Heavy- and light-chain variants of an antibody Fv against a DUF4240 domain-containing protein

An aspartate at the start of a helix is the most distinctive residue of this site. It is a negative charge among mostly uncharged neighbours, and the heavy chain of the starting antibody gathered around it. A short way off, on a separate loop, a lysine offered the opposite charge to the light chain. Tyrosines lay between and around them, giving the site broad aromatic surfaces.

The target was a DUF4240 domain-containing protein, and the sequence used may be only one domain of it. Structures and binding effects alike were computed, the effects being judged from how a model rated each interface; nothing was measured.

Target sequence: MGTKNNNRLFYTCSLIEYIGRQQKRSRKEVTDFLGKERIARIYEYADVFHCEPIEKVAYEFSEECKIEEGNFDNVSECHYKIPDYWDIGEVYERLIEDSYSDDEILEGLWEVYHSWIDQCISNFNTDFYYQPRDYIAVCYKKGEVL

Starting antibody, heavy and light variable domains: VH: QVQLQQSDAELVKPGASVKISCKASGYDITGHNMHWAKQKPEQGLEWIGYIFPSSGNTKYNEKFKGKATLTADKSSSTAYMQLNSLTSEDSAVYFCKRGGSAHWGQGTTLTVSS VL: DIQMTQSPASLSVSVGETVTITCRASENIKNDLAWYQQKQGKSPQLLVYAATNLEDGVPSRFSGSGSGTQYSLKINSLQSEDFGSYYCQHDAPTRWTFGGGTRLEIK

Residues are numbered sequentially along each chain. The aspartate is target Asp127 and the lysine is target Lys81. In the starting model, heavy Gly31 and Asn33 (CDR-H1) both made backbone hydrogen bonds to Asp127, and Asn33 also packed against it. Heavy Phe52 (CDR-H2) lay across target Asp127, Gln131 and Tyr135, while the side chain of heavy Ser54 bonded to the backbone of target Leu146. Light Asp32 (CDR-L1) formed a salt bridge with Lys81.

The first variant carried heavy His32Asn, in CDR-H1. The histidine had packed against target Thr126. The modelled interface improved, and the substitution was carried forward. Asn32 used its side chain to hydrogen-bond to the backbone of target Asn125, so a polar contact replaced simple packing, which probably suited this exposed loop better.

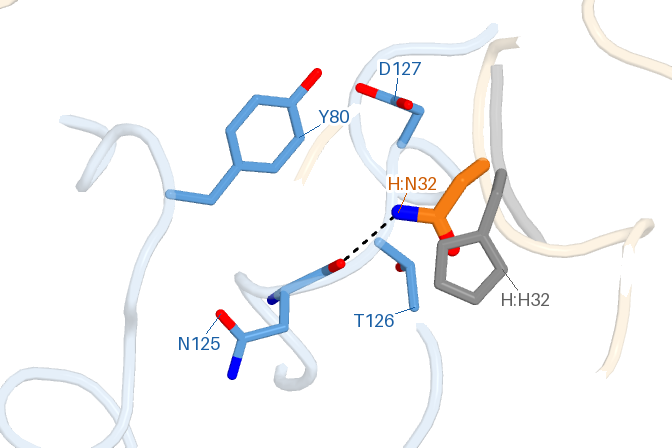
Heavy His32Asn near target Tyr80, Asn125, Thr126 and Asp127, with the old side chain in gray, the new one in orange and the target's residues in blue. Only one of the repeated predictions is pictured each time, with dashes for its possible hydrogen bonds; the text follows the consensus of the predictions, so the two can differ.

The next variant combined heavy Ser55Trp in CDR-H2 with heavy Gly100Tyr in CDR-H3. Ser55 had packed on target Tyr135, and Gly100 had only grazed Tyr80 and Asn125. Predicted affinity fell sharply, and the running best stayed as it was. The model could not place the variant with confidence, so no new contacts can be read. Two small residues had become large aromatic ones, and crowding is a likely cause, though the two cannot be separated.

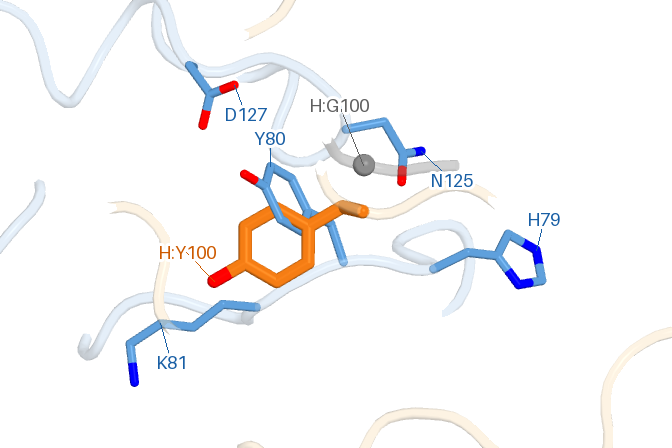
Heavy Gly100Tyr laid onto the earlier design's pose, with target His79, Tyr80, Lys81, Asn125 and Asp127.

Three heavy-chain substitutions then came together: Gly31Phe/Asn32Leu/Phe52Arg. Gly31 had held Asp127 through its backbone, Asn32 had bonded to the backbone of Asn125, and Phe52 had packed on Asp127, Gln131 and Tyr135. By the model, this variant was far less likely to bind, and it was set aside. Its pose was uncertain. Leucine cannot make the side-chain hydrogen bond of Asn32, and arginine lacks the aromatic face of Phe52; either loss may have contributed.

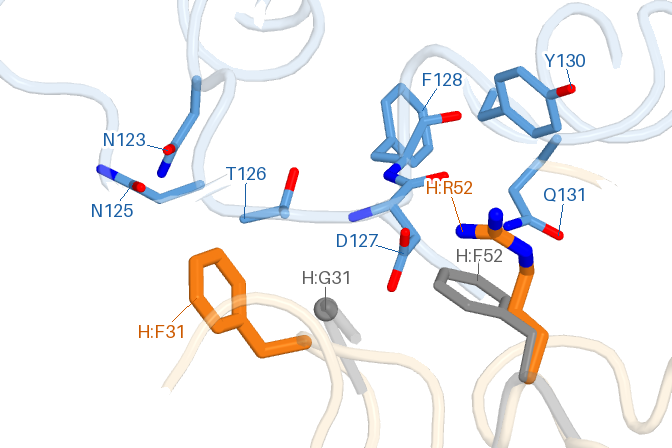
Heavy Phe52Arg and Gly31Phe laid onto the earlier design's pose, with target Asn123, Asn125, Thr126, Asp127, Phe128, Tyr130 and Gln131.

Heavy Gly31Gln tested the same CDR-H1 position alone, where glycine's contact was the backbone bond to Asp127. Predicted affinity was essentially unchanged, and glycine was kept. Gln31 retained the backbone bond and added packing on Thr126, but light Thr94 no longer packed on target Tyr130. The gain and the loss may have offset each other.

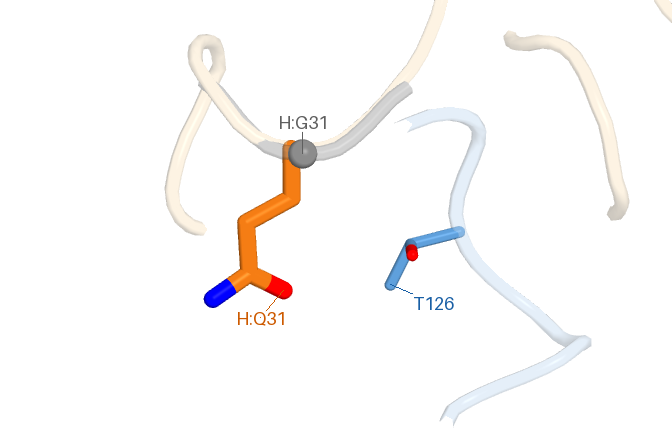
Heavy Gly31Gln beside target Thr126.

Heavy Gly31Asp put an acidic side chain at that position, again in place of the glycine whose backbone met Asp127. The modelled interface deteriorated badly, and the substitution was dropped. No dependable pose emerged. A second negative charge close to Asp127 would be expected to repel it, which is the likeliest reason.

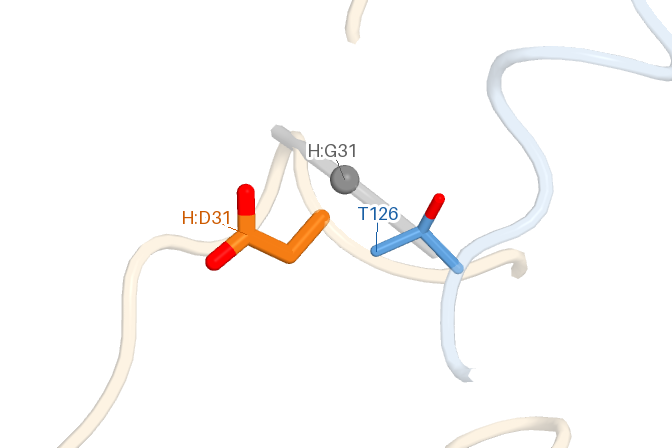
Heavy Gly31Asp laid onto the earlier design's pose, with target Thr126.

On the light chain, Thr94Trp changed a CDR-L3 residue that had packed on target Tyr130. The model saw no real difference, and threonine stayed. Trp94 still packed on Tyr130 and also reached Lys81. The larger aromatic surface made an extra contact, yet the contacts do not explain why this brought no predicted benefit.

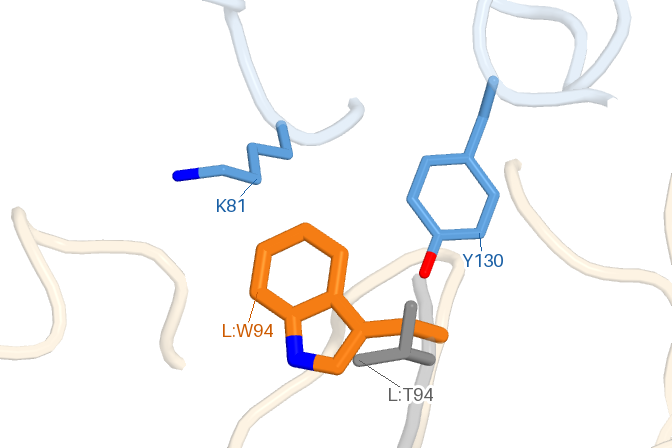
Light Thr94Trp with target Lys81 and Tyr130.

Heavy Asn33Ser altered the CDR-H1 residue that both packed on Asp127 and bonded to it through its backbone. Predicted affinity was much lower, and Asn33 was retained. The new contacts could not be read with confidence. Serine is shorter than asparagine, so it probably filled the space beside Asp127 less well.

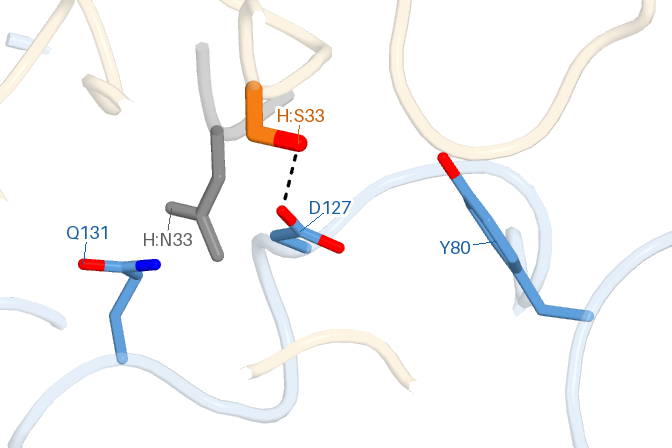
Heavy Asn33Ser with target Tyr80, Asp127 and Gln131.

The following variant paired heavy Gly99Tyr in CDR-H3 with light Tyr49Phe, a framework position. Gly99 had made only marginal contact with Tyr80 and Asp127, while light Tyr49 had packed on target His79. This pair was more likely to bind, by the model, and both substitutions entered the running best. Heavy Tyr99 packed on Tyr80 and hydrogen-bonded to Lys81, and light Phe49 now packed on Tyr80. Heavy Asn33 gained a hydrogen bond to Gln131, and light Asp91 bonded to Tyr80 and packed on it. Light Pro93 and Thr94 lost their packing on Lys81 and Tyr130. Added aromatic surface against Tyr80 probably helped, but the credit cannot be divided between the two.

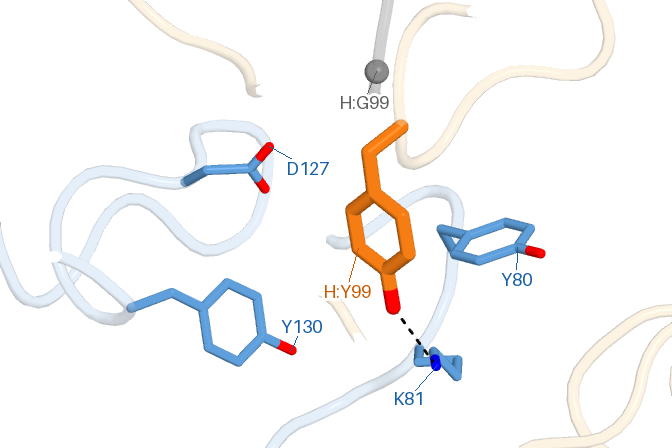
Heavy Gly99Tyr with target Tyr80, Lys81, Asp127 and Tyr130.

Heavy Gly31Ile returned to the CDR-H1 glycine and its backbone bond to Asp127, this time with a branched, greasy side chain. The predicted loss was large, and glycine remained. The model gave no trustworthy placement, so the contacts leave the result unexplained.

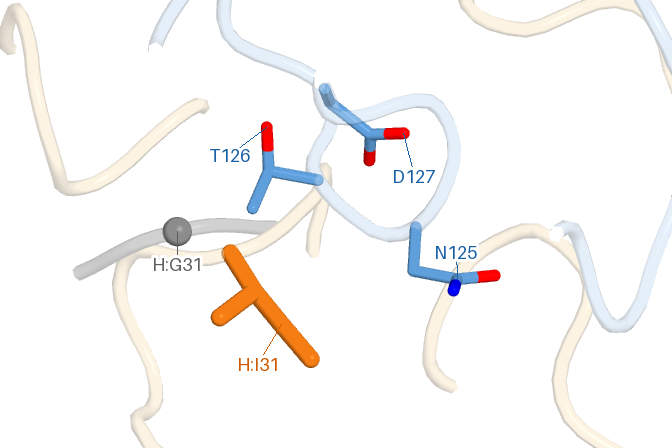
Heavy Gly31Ile laid onto the earlier design's pose, with target Asn125, Thr126 and Asp127.

Heavy Asn33Arg/Phe52Tyr changed two neighbours of Asp127. Asn33 had packed on it, bonded to it through its backbone and reached Gln131; Phe52 had packed on Asp127, Gln131 and Tyr135. The modelled interface became far worse, and neither change was kept. The pose was again unreliable. Arginine's charge could in principle attract Asp127, so its greater size is the more plausible problem, but the effect of tyrosine cannot be ruled out.

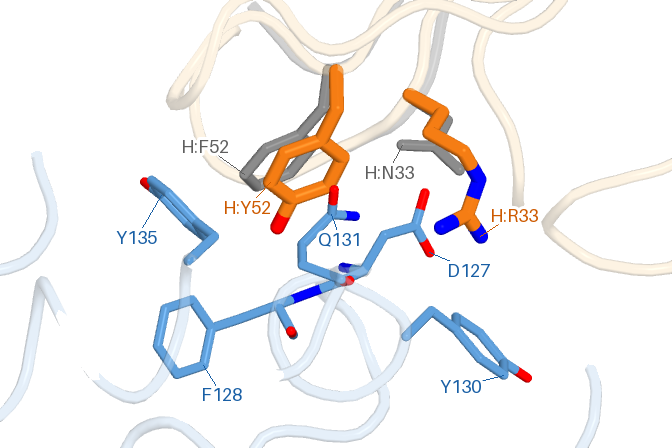
Heavy Phe52Tyr and Asn33Arg laid onto the earlier design's pose, with target Asp127, Phe128, Tyr130, Gln131 and Tyr135.

Heavy Gly100Asn changed a CDR-H3 glycine that had barely met Tyr80. Predicted affinity rose, and the asparagine was carried forward. Its side chain hydrogen-bonded to Asp127 and to the backbone of target Phe124, and it packed on Tyr80. Heavy Asn32 also came to pack on Asp127, and heavy Tyr99 on Tyr130, while light Asp32 and Asp91 lost packing on Lys81 and Tyr80 respectively. A compact polar side chain, where glycine had none, likely accounts for the gain.

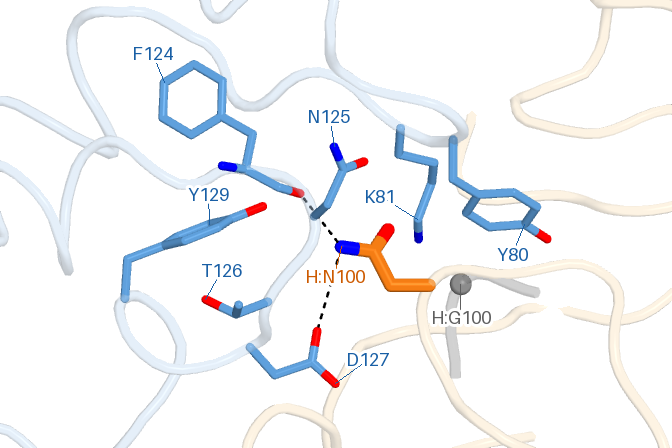

Heavy Gly100Asn with target Tyr80, Lys81, Phe124, Asn125, Thr126, Asp127, Tyr129 and Tyr130's neighbouring helix.Heavy Ile29Phe/Gly31Ile/Ser101Gly joined two CDR-H1 changes to one in CDR-H3. Ile29 had made no steady contact, Gly31 had its backbone bond to Asp127, and Ser101 had only brushed Tyr80. The modelled interface improved, and all three became part of the running best. Ile31 kept the backbone bond and packed on Thr126. Heavy Arg98 now bonded through its side chain to the backbone of Asn125, and Asn100 to that of Thr126 while also packing on Asn125. In exchange, Asn32 lost its contacts with Asn125 and Asp127, and Asn100 its packing on Tyr80. Isoleucine had fared badly alone in an earlier background, so its new tolerance probably depended on the altered surroundings; which change mattered is unknown.



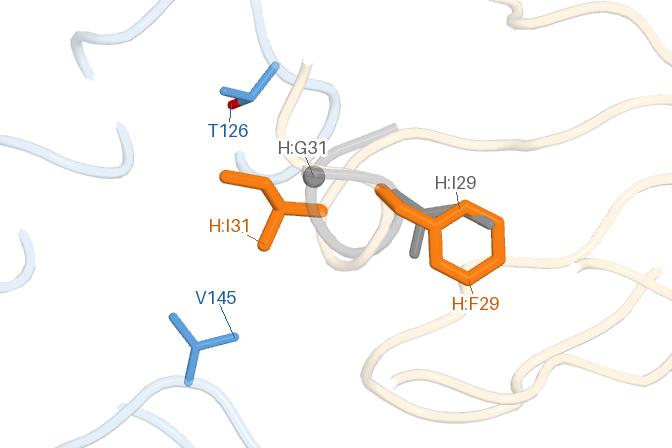
Heavy Gly31Ile and Ile29Phe with target Thr126 and Val145.

Heavy Phe52Tyr/Ser54Phe/Arg98Asn touched both CDR-H2 and CDR-H3. Phe52 had packed on Asp127, Gln131 and Tyr135, while the side chains of Ser54 and Arg98 had bonded to the backbones of Leu146 and Asn125. By the model, binding was far less likely, and the running best was unchanged. The contacts could not be resolved. Phenylalanine cannot replace the side-chain hydrogen bond of Ser54, which may be part of the reason, but the three effects remain entangled.

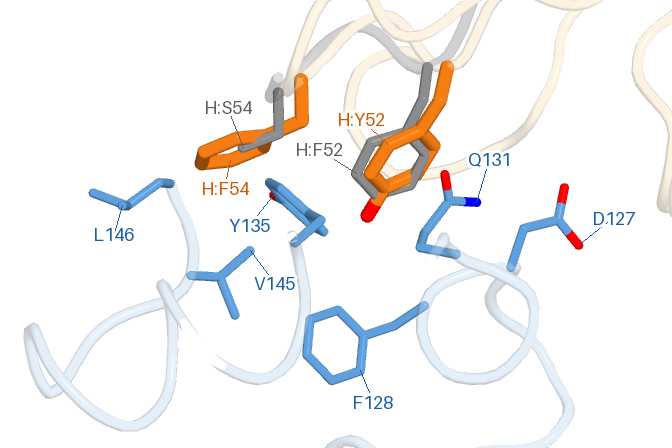
Heavy Phe52Tyr and Ser54Phe with target Asp127, Phe128, Gln131, Tyr135, Val145 and Leu146.

Heavy Gly101Ile placed a bulky side chain in CDR-H3 where glycine had just skimmed Tyr80. Predicted affinity fell, plainly but less drastically than in the variants with no clear pose, and glycine was kept. Ile101 made no steady contact. Heavy Tyr99 and light Ala50 gained packing on Lys81, but Asn100 lost its packing on Asn125. The added bulk may have disturbed its neighbour Asn100.

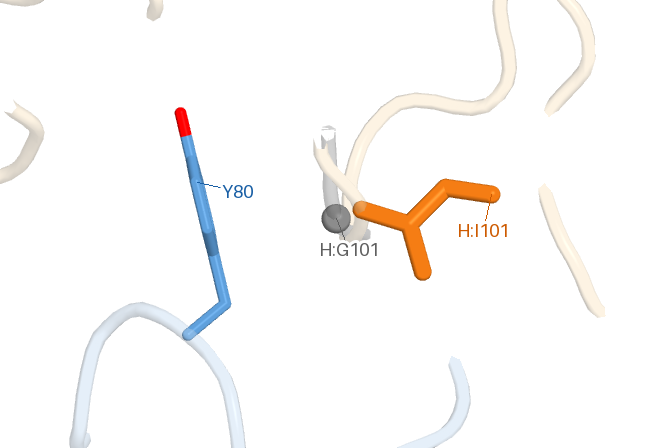
Heavy Gly101Ile with target Tyr80.

The overall best design therefore carried heavy Ile29Phe, Gly31Ile, His32Asn, Gly99Tyr, Gly100Asn and Ser101Gly, with light Tyr49Phe. Its predicted affinity was far higher than that of the starting antibody, and the model placed its interface with confidence.

Sequence of the best design, heavy and light variable domains: VH: QVQLQQSDAELVKPGASVKISCKASGYDFTINNMHWAKQKPEQGLEWIGYIFPSSGNTKYNEKFKGKATLTADKSSSTAYMQLNSLTSEDSAVYFCKRYNGAHWGQGTTLTVSS VL: DIQMTQSPASLSVSVGETVTITCRASENIKNDLAWYQQKQGKSPQLLVFAATNLEDGVPSRFSGSGSGTQYSLKINSLQSEDFGSYYCQHDAPTRWTFGGGTRLEIK

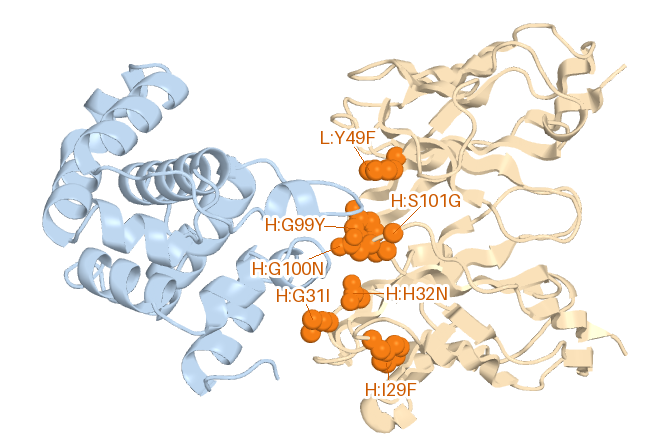
The whole final complex, with the target in pale blue, the binder in pale orange and the side chains that differ from the start as orange spheres.

What this target wanted, as far as the predictions go, was a heavy chain that closed around Asp127 without crowding it. They favor asparagine at heavy 33, since serine alone was much worse and arginine failed alongside another change. They also favor keeping Phe52 for its aromatic packing, and small, polar Ser54 and Ser55, although replacements at these three positions were only tried in combinations. At heavy 31 the backbone bond to Asp127 was the constant feature: glutamine was neutral, aspartate was strongly disfavored, and isoleucine was favored only together with other changes.

In CDR-H3, a compact polar side chain at heavy 100 was favored, with asparagine the clearest single gain there. Tyrosine at heavy 99 offered aromatic packing and a bond to Lys81, but it arrived with light Phe49. Arg98 was worth keeping for its bond to the Asn125 backbone, with the caution that its loss was never tested alone. Bulk at heavy 101 was best avoided. Asparagine at heavy 32 was favored over histidine, even though its own contacts had gone from the final model.

On the light chain, Asp32 and Asp91 both formed salt bridges with Lys81 in the final model, so acidic side chains suited that corner, though neither was varied. Phe49 and Pro93 packed on Tyr80 and Tyr130. Light 94 was forgiving, with threonine and tryptophan predicted to be about equal. The predictions thus favor acids near Lys81, no added acid near Asp127, aromatic surface against the tyrosines, and small or polar residues where the loops run close.